# Substitutions in a minibinder against carbon monoxide dehydrogenase

The starting design is an 86-residue minibinder that lays two helices against a Chloroflexota carbon monoxide dehydrogenase, or possibly one domain of it.

Target: MKIANHYTFTAPRERIWPLIYDPAALAGLIPGCEKLEQVSPDEYRGQIQLRLPAVVGTYQTYVKLVEREEPSYCLFEGEVSGGPGSVKGTASFRLEALGEGETLMNYEGQGIISGPLGQLNSRFIEGIANTLIKQGLARLNQQAQK

Starting design: SNGLTPEEKEEEEEKDRKKKEELKKMAKGLMKLYKKKLKKYEKKLKKAEKKGDKKKAKRYLRIVIMYEGLILFLATAYQMLEAYDN

In silico complex, binder last:
């Protein structure tokens, strides 16, 4: 699985960069996330609890910041695991100040899918991932307006 | 801005909304299909267990677990996409 896309924030880079690392802001980006803990300077763990009509599911999430070049670049590793399987991979983003209080983010990622999810079309999974990422970035942009 | 005009921003938002609705429809359709498959293989699993056919029971159990996982993922994706609808 591979993703690559971009998003334009209506906020300066100096506003966007620190929000990406704020646990309170991050918790708001993940639907169903009931807690997000920073377990070391560069590591976060969280739990996503889903209540579905037929199935109750819980997912464990883990994020490790591997490399940072403040205020423009971050490389991180991530894993989401639960009952149907797991996704493990790496992702990065780069911020570019566009002037007049706007910031362009380019992001990319790749991962390995374990378990039943491998049956699904990869473009469908990538489409879902890109859509959810854009929605999370839009929420982050709203937080940056404050 | 160096980016998009107001009209271009509106067009991009509409494309995103259409893509989201397409993904939700696909997820819903696949869930329907996989729920039917799940019921079919659950019945096959029960029959194999009653007959004591351990080889078939093990095979059908793997298939049941696969469809359960796919349904869970699709329901998760649908719920997350719905949570962001404005």
């Amino acid at each position: 699985m591979k993703i690559a896309n971009h998003y334009t924030f209506t906020a300066p880079r100096e506003r966007i960069w620190p929000l990406i690392y704020d646990p309170a802001a991050l918790a708001g980006l993940i639907p169903g996330c009931e807690k997000l803990e920073q377990v070391s300077p560069d590591e976060y763990r969280g739990q996503i609890q889903l209540r579905l009509p037929a199935v109750v599911g819980t997912y464990q999430t883990y994020v490790k910041l591997v490399e940072r070049e403040e205020p423009s670049y971050c490389l991180f590793e991530g894993e989401v695991s639960g009952g149907p399987g797991s996704v493990k991979g790496t992702a990065s983003f780069r911020l570019e100040a566009l002037g007049e209080g706007e910031t362009l983010m380019n992001y990319e990622g790749q991962g390995i899918i374990s378990g039943p999810l491998g049956q699904l079309n990869s473009r469908f999974i990538e489409g879902i991932a890109n859509t959810l990422i854009k929605q999370g970035l839009a929420r982050l942009n709203q937080q940056a307006q404050k | 801005s160096n980016g998009l005009t107001p009209e271009e921003k509106e067009e991009e938002e509409e494309k995103d909304r259409k893509k989201k609705e397409e993904l939700k429809k696909m997820a819903k359709g696949l869930m329907k299909l996989y729920k039917k498959k799940l019921k079919k293989y659950e019945k096959k699993l029960k029959k194999a267990e009653k007959k004591g056919d351990k080889k078939k029971a093990k095979r059908y159990l793997r298939i049941v677990i696969m469809y359960e996982g796919l349904i869970l993922f699709l329901a998760t994706a649908y719920q997350m996409l719905e949570a962001y609808d404005n």

The binder's first helix runs along the target's helical stretch from Phe124 to Gln135, with Glu12 and Asp16 forming salt bridges to target Lys134. The second covers a largely hydrophobic surface that includes target Leu50, Leu52, Leu117, Leu120, Ile128 and Leu132.

All structures and binding outcomes here come from computation, and none is measured. Each mutant is built on the incumbent, the best design so far, and compared with it.

## 1. Leu23 and Phe73

Leucine 23 goes to glutamate and phenylalanine 73 to asparagine. Leu23 rests on target Phe124, Gly127 and Ile128, and Phe73 on target Leu117, Leu120 and Ile128. If both substitutions are made, the binder is predicted to bind far worse. No reliable pose emerges. Polar groups probably suit this greasy surface poorly, though either change could be responsible.

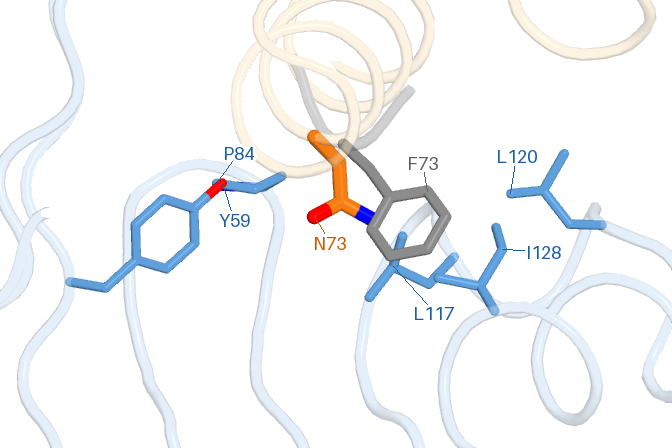
Phenylalanine 73 to asparagine, overlaid on the earlier pose near target Leu117, Leu120 and Ile128, with the old side chain gray, the new one orange and target residues blue. The close-ups each come from a single predicted structure, whose polar contacts are dashed; the discussion ignores those that don't recur across predictions.

## 2. Lys20 and Ala75

Lysine 20, which touches target Thr131 and hydrogen-bonds to Gln135, becomes glutamate, as does alanine 75, which touches target Leu52. By the model's reckoning, this mutant is a weaker binder than the incumbent. Both glutamates keep those contacts, but binder Leu72 loses target Leu52. A carboxylate beside that leucine may be unwelcome, although the two substitutions are not separated.

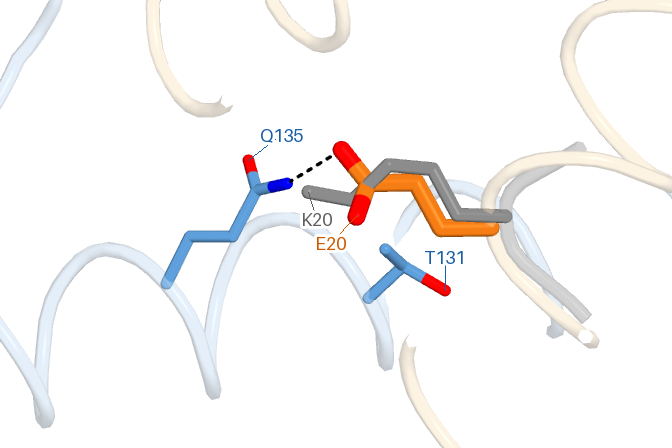
Lysine 20 to glutamate, with target Thr131 and Gln135.

## 3. Thr76

Threonine 76, in the second helix, goes to proline. The threonine lies against target Leu50 and hydrogen-bonds to Tyr59. Introducing proline is expected to lower binding sharply. It touches both residues without that bond, and despite some gains elsewhere, binder Leu72 loses target Leu52 and binder Phe73 loses target Ile128. Lacking an amide hydrogen, proline probably also strains the helix.

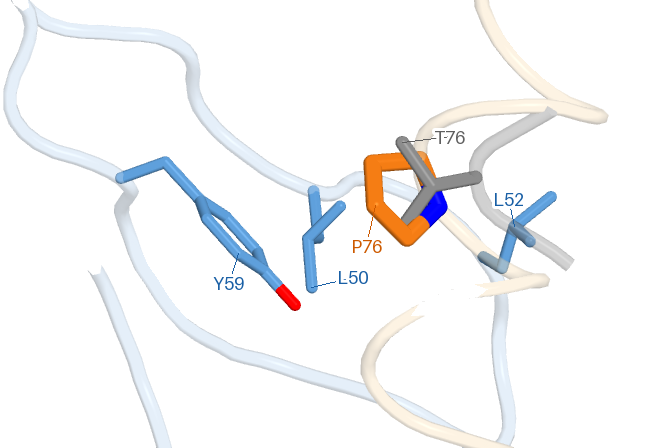
Threonine 76 to proline, with target Leu50, Leu52 and Tyr59.

## 4. Leu30 and Phe73

Leucine 30, against target Phe124, becomes isoleucine, and phenylalanine 73, among the target's leucines and Ile128, becomes leucine. Against the incumbent, the prediction is far weaker binding. The model cannot place this mutant with confidence. Both substitutions remain hydrophobic, so shape seems to matter, whether through the missing ring or isoleucine's branching near the backbone.

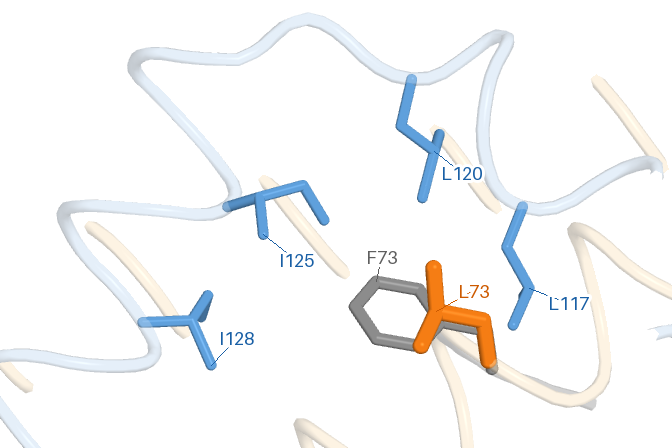
Phenylalanine 73 to leucine, with target Leu117, Leu120, Ile125 and Ile128.

## 5. Thr76

Threonine 76 now goes to isoleucine, replacing the hydroxyl that bonds to target Tyr59. Carrying it, the binder is predicted to bind worse than the incumbent. Ile76 touches target Leu50 and Tyr59, but binder Leu72 and Phe73 lose the same contacts as with proline. The missing bond, or extra bulk that shifts the helix, could explain this.

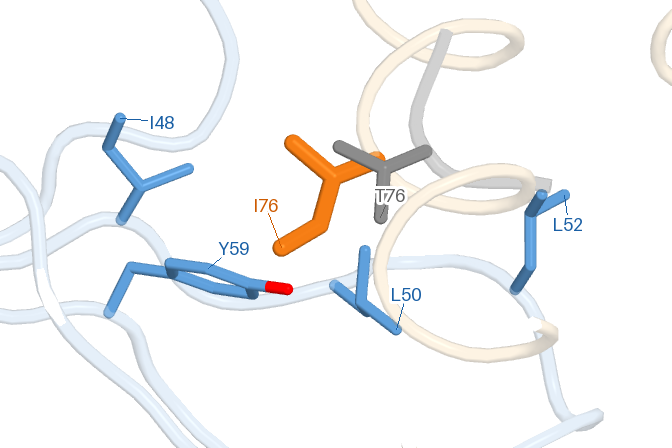
Threonine 76 to isoleucine, with target Leu50, Leu52 and Tyr59.

## 6. Leu23 and Thr76

Leucine 23, on target Phe124, Gly127 and Ile128, becomes arginine, and threonine 76, beside target Leu50 and Tyr59, becomes valine. With these changes, modelled binding is far worse, and the pose is uncertain. Arginine brings charge to a hydrophobic patch while valine removes a hydroxyl, and both may contribute.

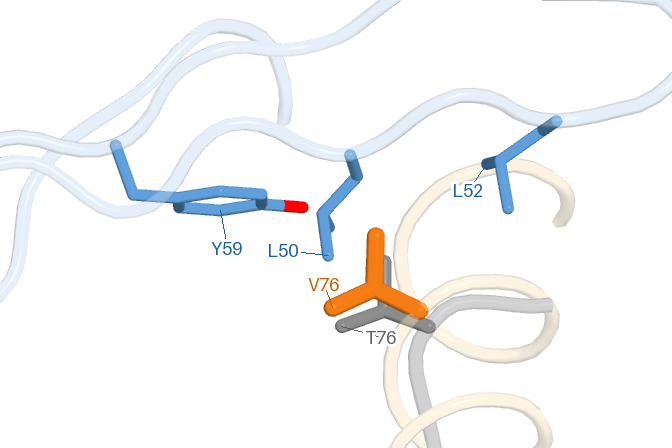
Threonine 76 to valine, overlaid on the earlier pose near target Leu50 and Tyr59.

## 7. Ala77

Alanine 77, whose methyl group meets target Ile128, goes to asparagine. The model reckons this mutant a much weaker binder than the incumbent and finds no convincing pose. This single substitution suggests that the helix sits too close to the target here to accommodate a larger, polar group.

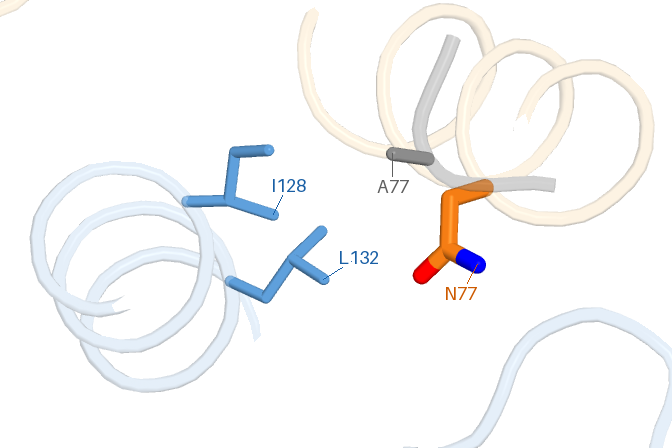
Alanine 77 to asparagine, overlaid on the earlier pose near target Ile128 and Leu132.

## 8. Met26 and Met66

Methionine 26, on target Phe124, becomes glutamate, and methionine 66, on target Pro116 and Gln119, becomes lysine. Introducing the pair is predicted to raise binding, and this mutant becomes the incumbent. Both keep their partners, while binder Asp16 and Lys20 add packing against target Lys134 and Gln135, and the backbone of binder Leu72 bonds to target Tyr59. Perhaps these positions lie at the rim, where a side chain's carbons can pack while its charge stays in water. Neither can be credited alone.

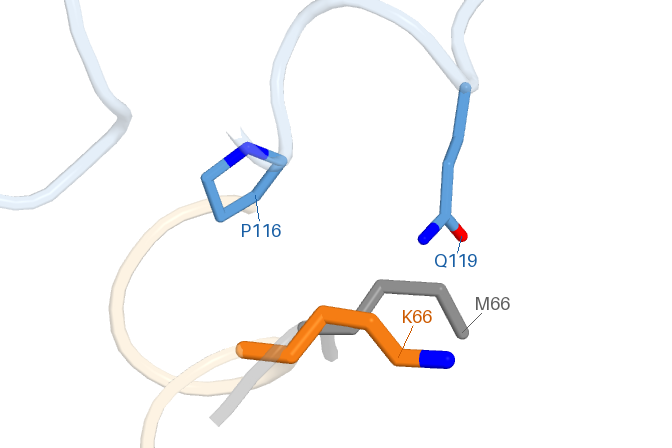
Methionine 66 to lysine, with target Pro116 and Gln119.

## 9. Tyr84

Tyrosine 84, near the binder's C-terminus, goes to phenylalanine. It hydrogen-bonds to the backbone of target Leu29 and touches Leu29, Pro31, Gln135 and Arg139. Compared with the incumbent, computed binding is about equivalent, so tyrosine stays. Phe84 loses target Leu29 but keeps the rest, suggesting that the hydroxyl adds little.

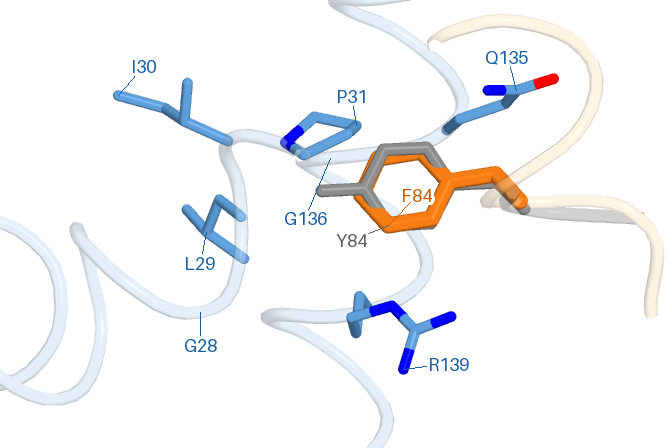
Tyrosine 84 to phenylalanine, with target Leu29, Pro31, Gln135 and Arg139.

## 10. Leu81

Leucine 81, against target Thr131 and Leu132, becomes methionine. With this substitution the binder is expected to bind better, and it takes over as incumbent. Met81 keeps only target Thr131, and the contacts gained in mutant 8 disappear, but binder Gln79 now reaches target Leu52 and binder Met80 reaches target Leu50. The flexible, unbranched side chain may let the helix settle differently, though the contacts give no clear explanation.

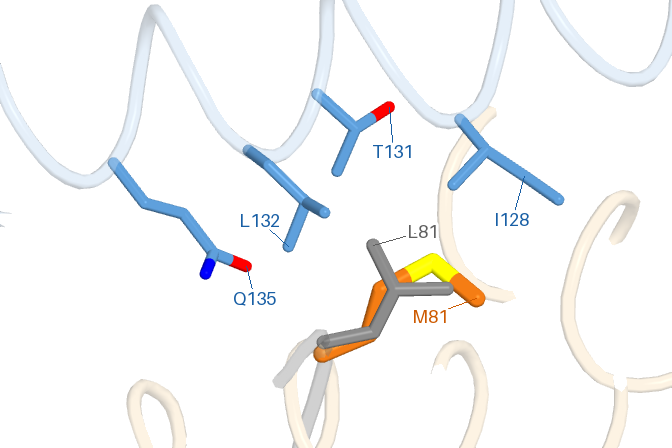
Leucine 81 to methionine, with target Thr131 and Leu132.

## 11. Asp16 and Phe73

Aspartate 16, salt-bridged to target Lys134, becomes tryptophan. Phenylalanine 73, which now touches target Pro84 as well as Leu117, Leu120 and Ile128, becomes arginine. If these changes are made, predicted binding is far worse. No dependable pose results. Losing the ion pair and pushing a charge into hydrophobic surroundings are both plausible costs.

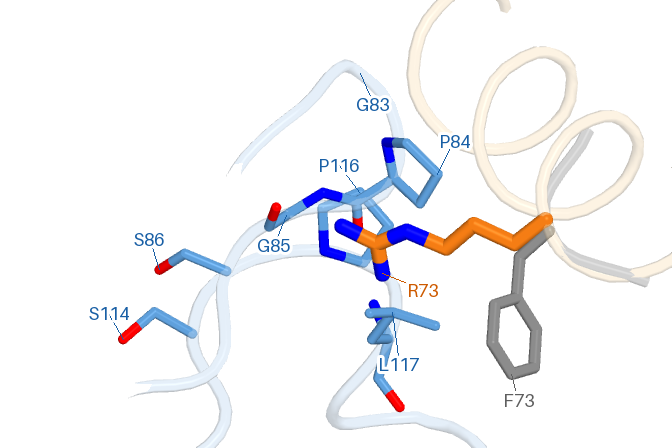
Phenylalanine 73 to arginine, overlaid on the earlier pose near target Pro84, Pro116 and Leu117.

## 12. Lys66 and Met80

Lysine 66, on target Pro116 and Gln119, goes to arginine, and methionine 80, on target Pro31, Leu50 and Leu132, to tyrosine. By the model's estimate, this mutant is about as good a binder as the incumbent, which stays. Arg66 adds a hydrogen bond to target Gln119. Tyr80 trades target Leu50 for Ile48, bonds to the backbone of Pro31 and makes a backbone bond with Gln135. The new bonds may merely repay the cost of taking polar groups out of water.

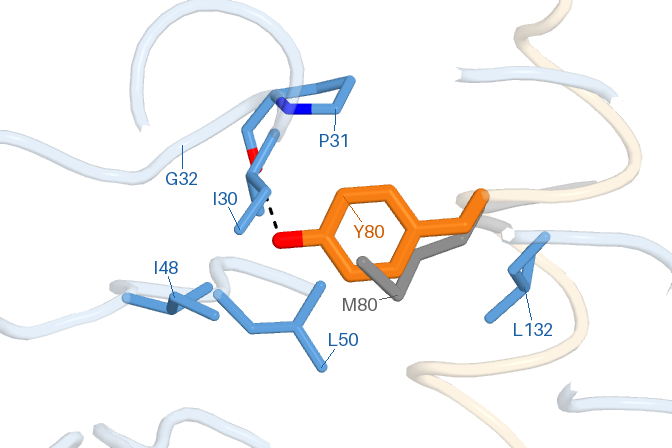
Methionine 80 to tyrosine, with target Pro31, Ile48, Leu50 and Leu132.

## 13. Phe73 and Ala77

Phenylalanine 73, on target Pro84, Leu117, Leu120 and Ile128, becomes methionine, and alanine 77, also on Ile128, becomes serine. Introducing both is expected to lower binding greatly. Ser77 still touches target Ile128, but Met73 keeps only Pro84 and Leu117, and binder Met80 loses target Leu50. Methionine appears not to fill the ring's space, and serine's hydroxyl may add a penalty.

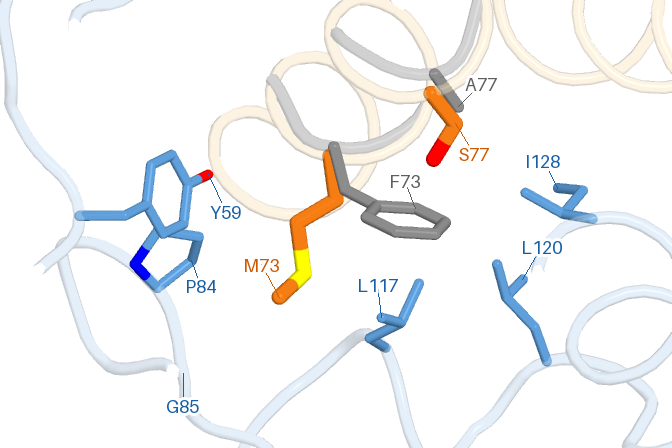
Phenylalanine 73 to methionine and alanine 77 to serine, with target Pro84, Leu117, Leu120 and Ile128.

## 14. Leu4 and Lys66

Leucine 4, a loop residue with no lasting target contact, becomes methionine, and lysine 66, on target Pro116 and Gln119, becomes serine. Set against the incumbent, predicted binding is much the same, and neither is kept. Met4 finds no steady partner, while Ser66 touches target Pro116 and hydrogen-bonds to Gln119. Position 66 seems to need neither length nor charge.

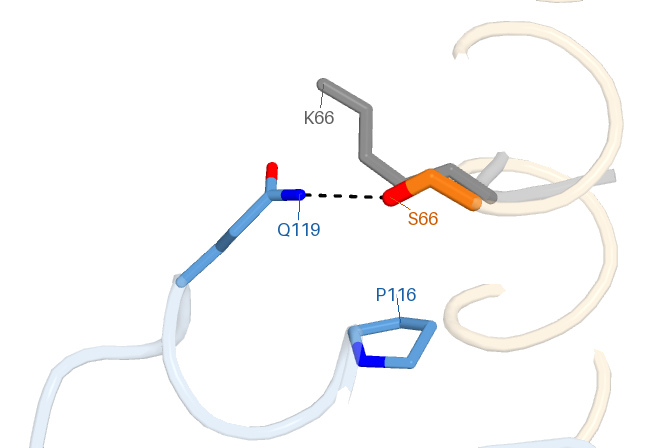
Lysine 66 to serine, with target Pro116 and Gln119.

## 15. Gly69 and Leu72

Glycine 69, which only grazes target Gly83 and Pro84, becomes valine, and leucine 72, now against that proline, becomes histidine. Carrying both, the binder is predicted to bind better and becomes the incumbent. Val69 meets target Pro84 and Pro116, His72 lies on target Leu52, and binder Ile65 gains target Ala54 and Val55. Valine plausibly fills a gap, though its share cannot be separated from histidine's. Binder Phe73 loses target Pro84, and binder Thr76 loses target Leu50 and its bond to Tyr59, so that bond appears dispensable in this arrangement.

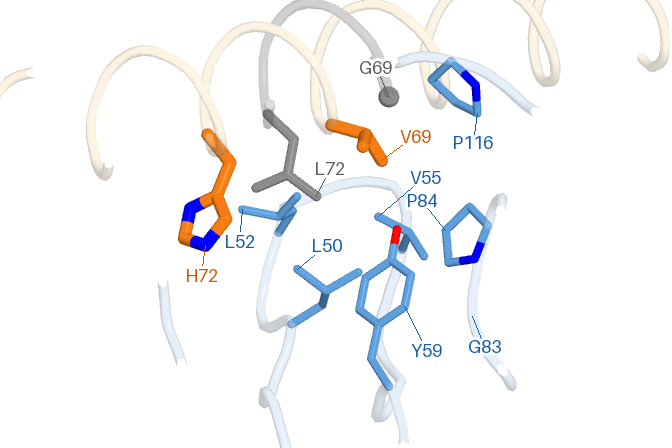
Glycine 69 to valine and leucine 72 to histidine, with target Leu52, Pro84 and Pro116.

## 16. Ser1

Serine 1, which just brushes target Leu98, goes to tryptophan. If this change is made, the binder is expected to bind about equally well, and serine stays. Trp1 lies against target Leu98, but a contact from a probably mobile terminus may be worth little.

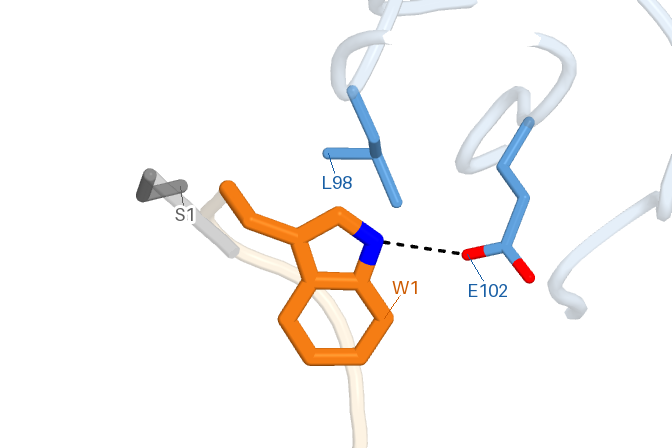
Serine 1 to tryptophan, with the old binder overlaid on the new pose near target Leu98 and Glu102.

## What the target wants

The best design is mutant 15, which carries Glu26, Lys66, Val69, His72 and Met81. It is predicted to bind far better than the start, with a confidently modelled interface.

Final design: SNGLTPEEKEEEEEKDRKKKEELKKEAKGLMKLYKKKLKKYEKKLKKAEKKGDKKKAKRYLRIVIKYEVLIHFLATAYQMMEAYDN

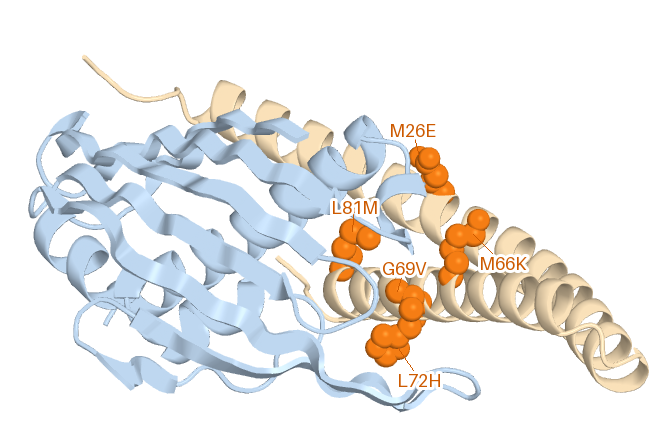
The final complex, with the target pale blue, the binder pale orange and side chains that differ from the start as orange spheres.

The predictions favor a closely fitted hydrophobic center: binder Phe73 against target Leu117, Leu120 and Ile125, binder Leu23 against target Phe124 and Ile128, and a small alanine at 77. Every mutant altering these positions fares far worse, though only 77 is changed alone. Binder Leu30, Leu70 and Leu74 extend this surface.

Along the second helix, the predictions favor methionine at 81, threonine over isoleucine or proline at 76, and Val69 together with His72 against the target's Pro84, Pro116 and Leu52. The edges accept polar residues at 26 and 66, and either tyrosine or phenylalanine at 84. Binder Asp16 and Lys20 keep their polar links to target Lys134 and Gln135.

The predictions argue against charged or polar groups in the center, smaller replacements for the Phe73 ring, and proline within the contact helix. Extra hydrogen bonds or a new contact at the N-terminus bring no clear computed gain.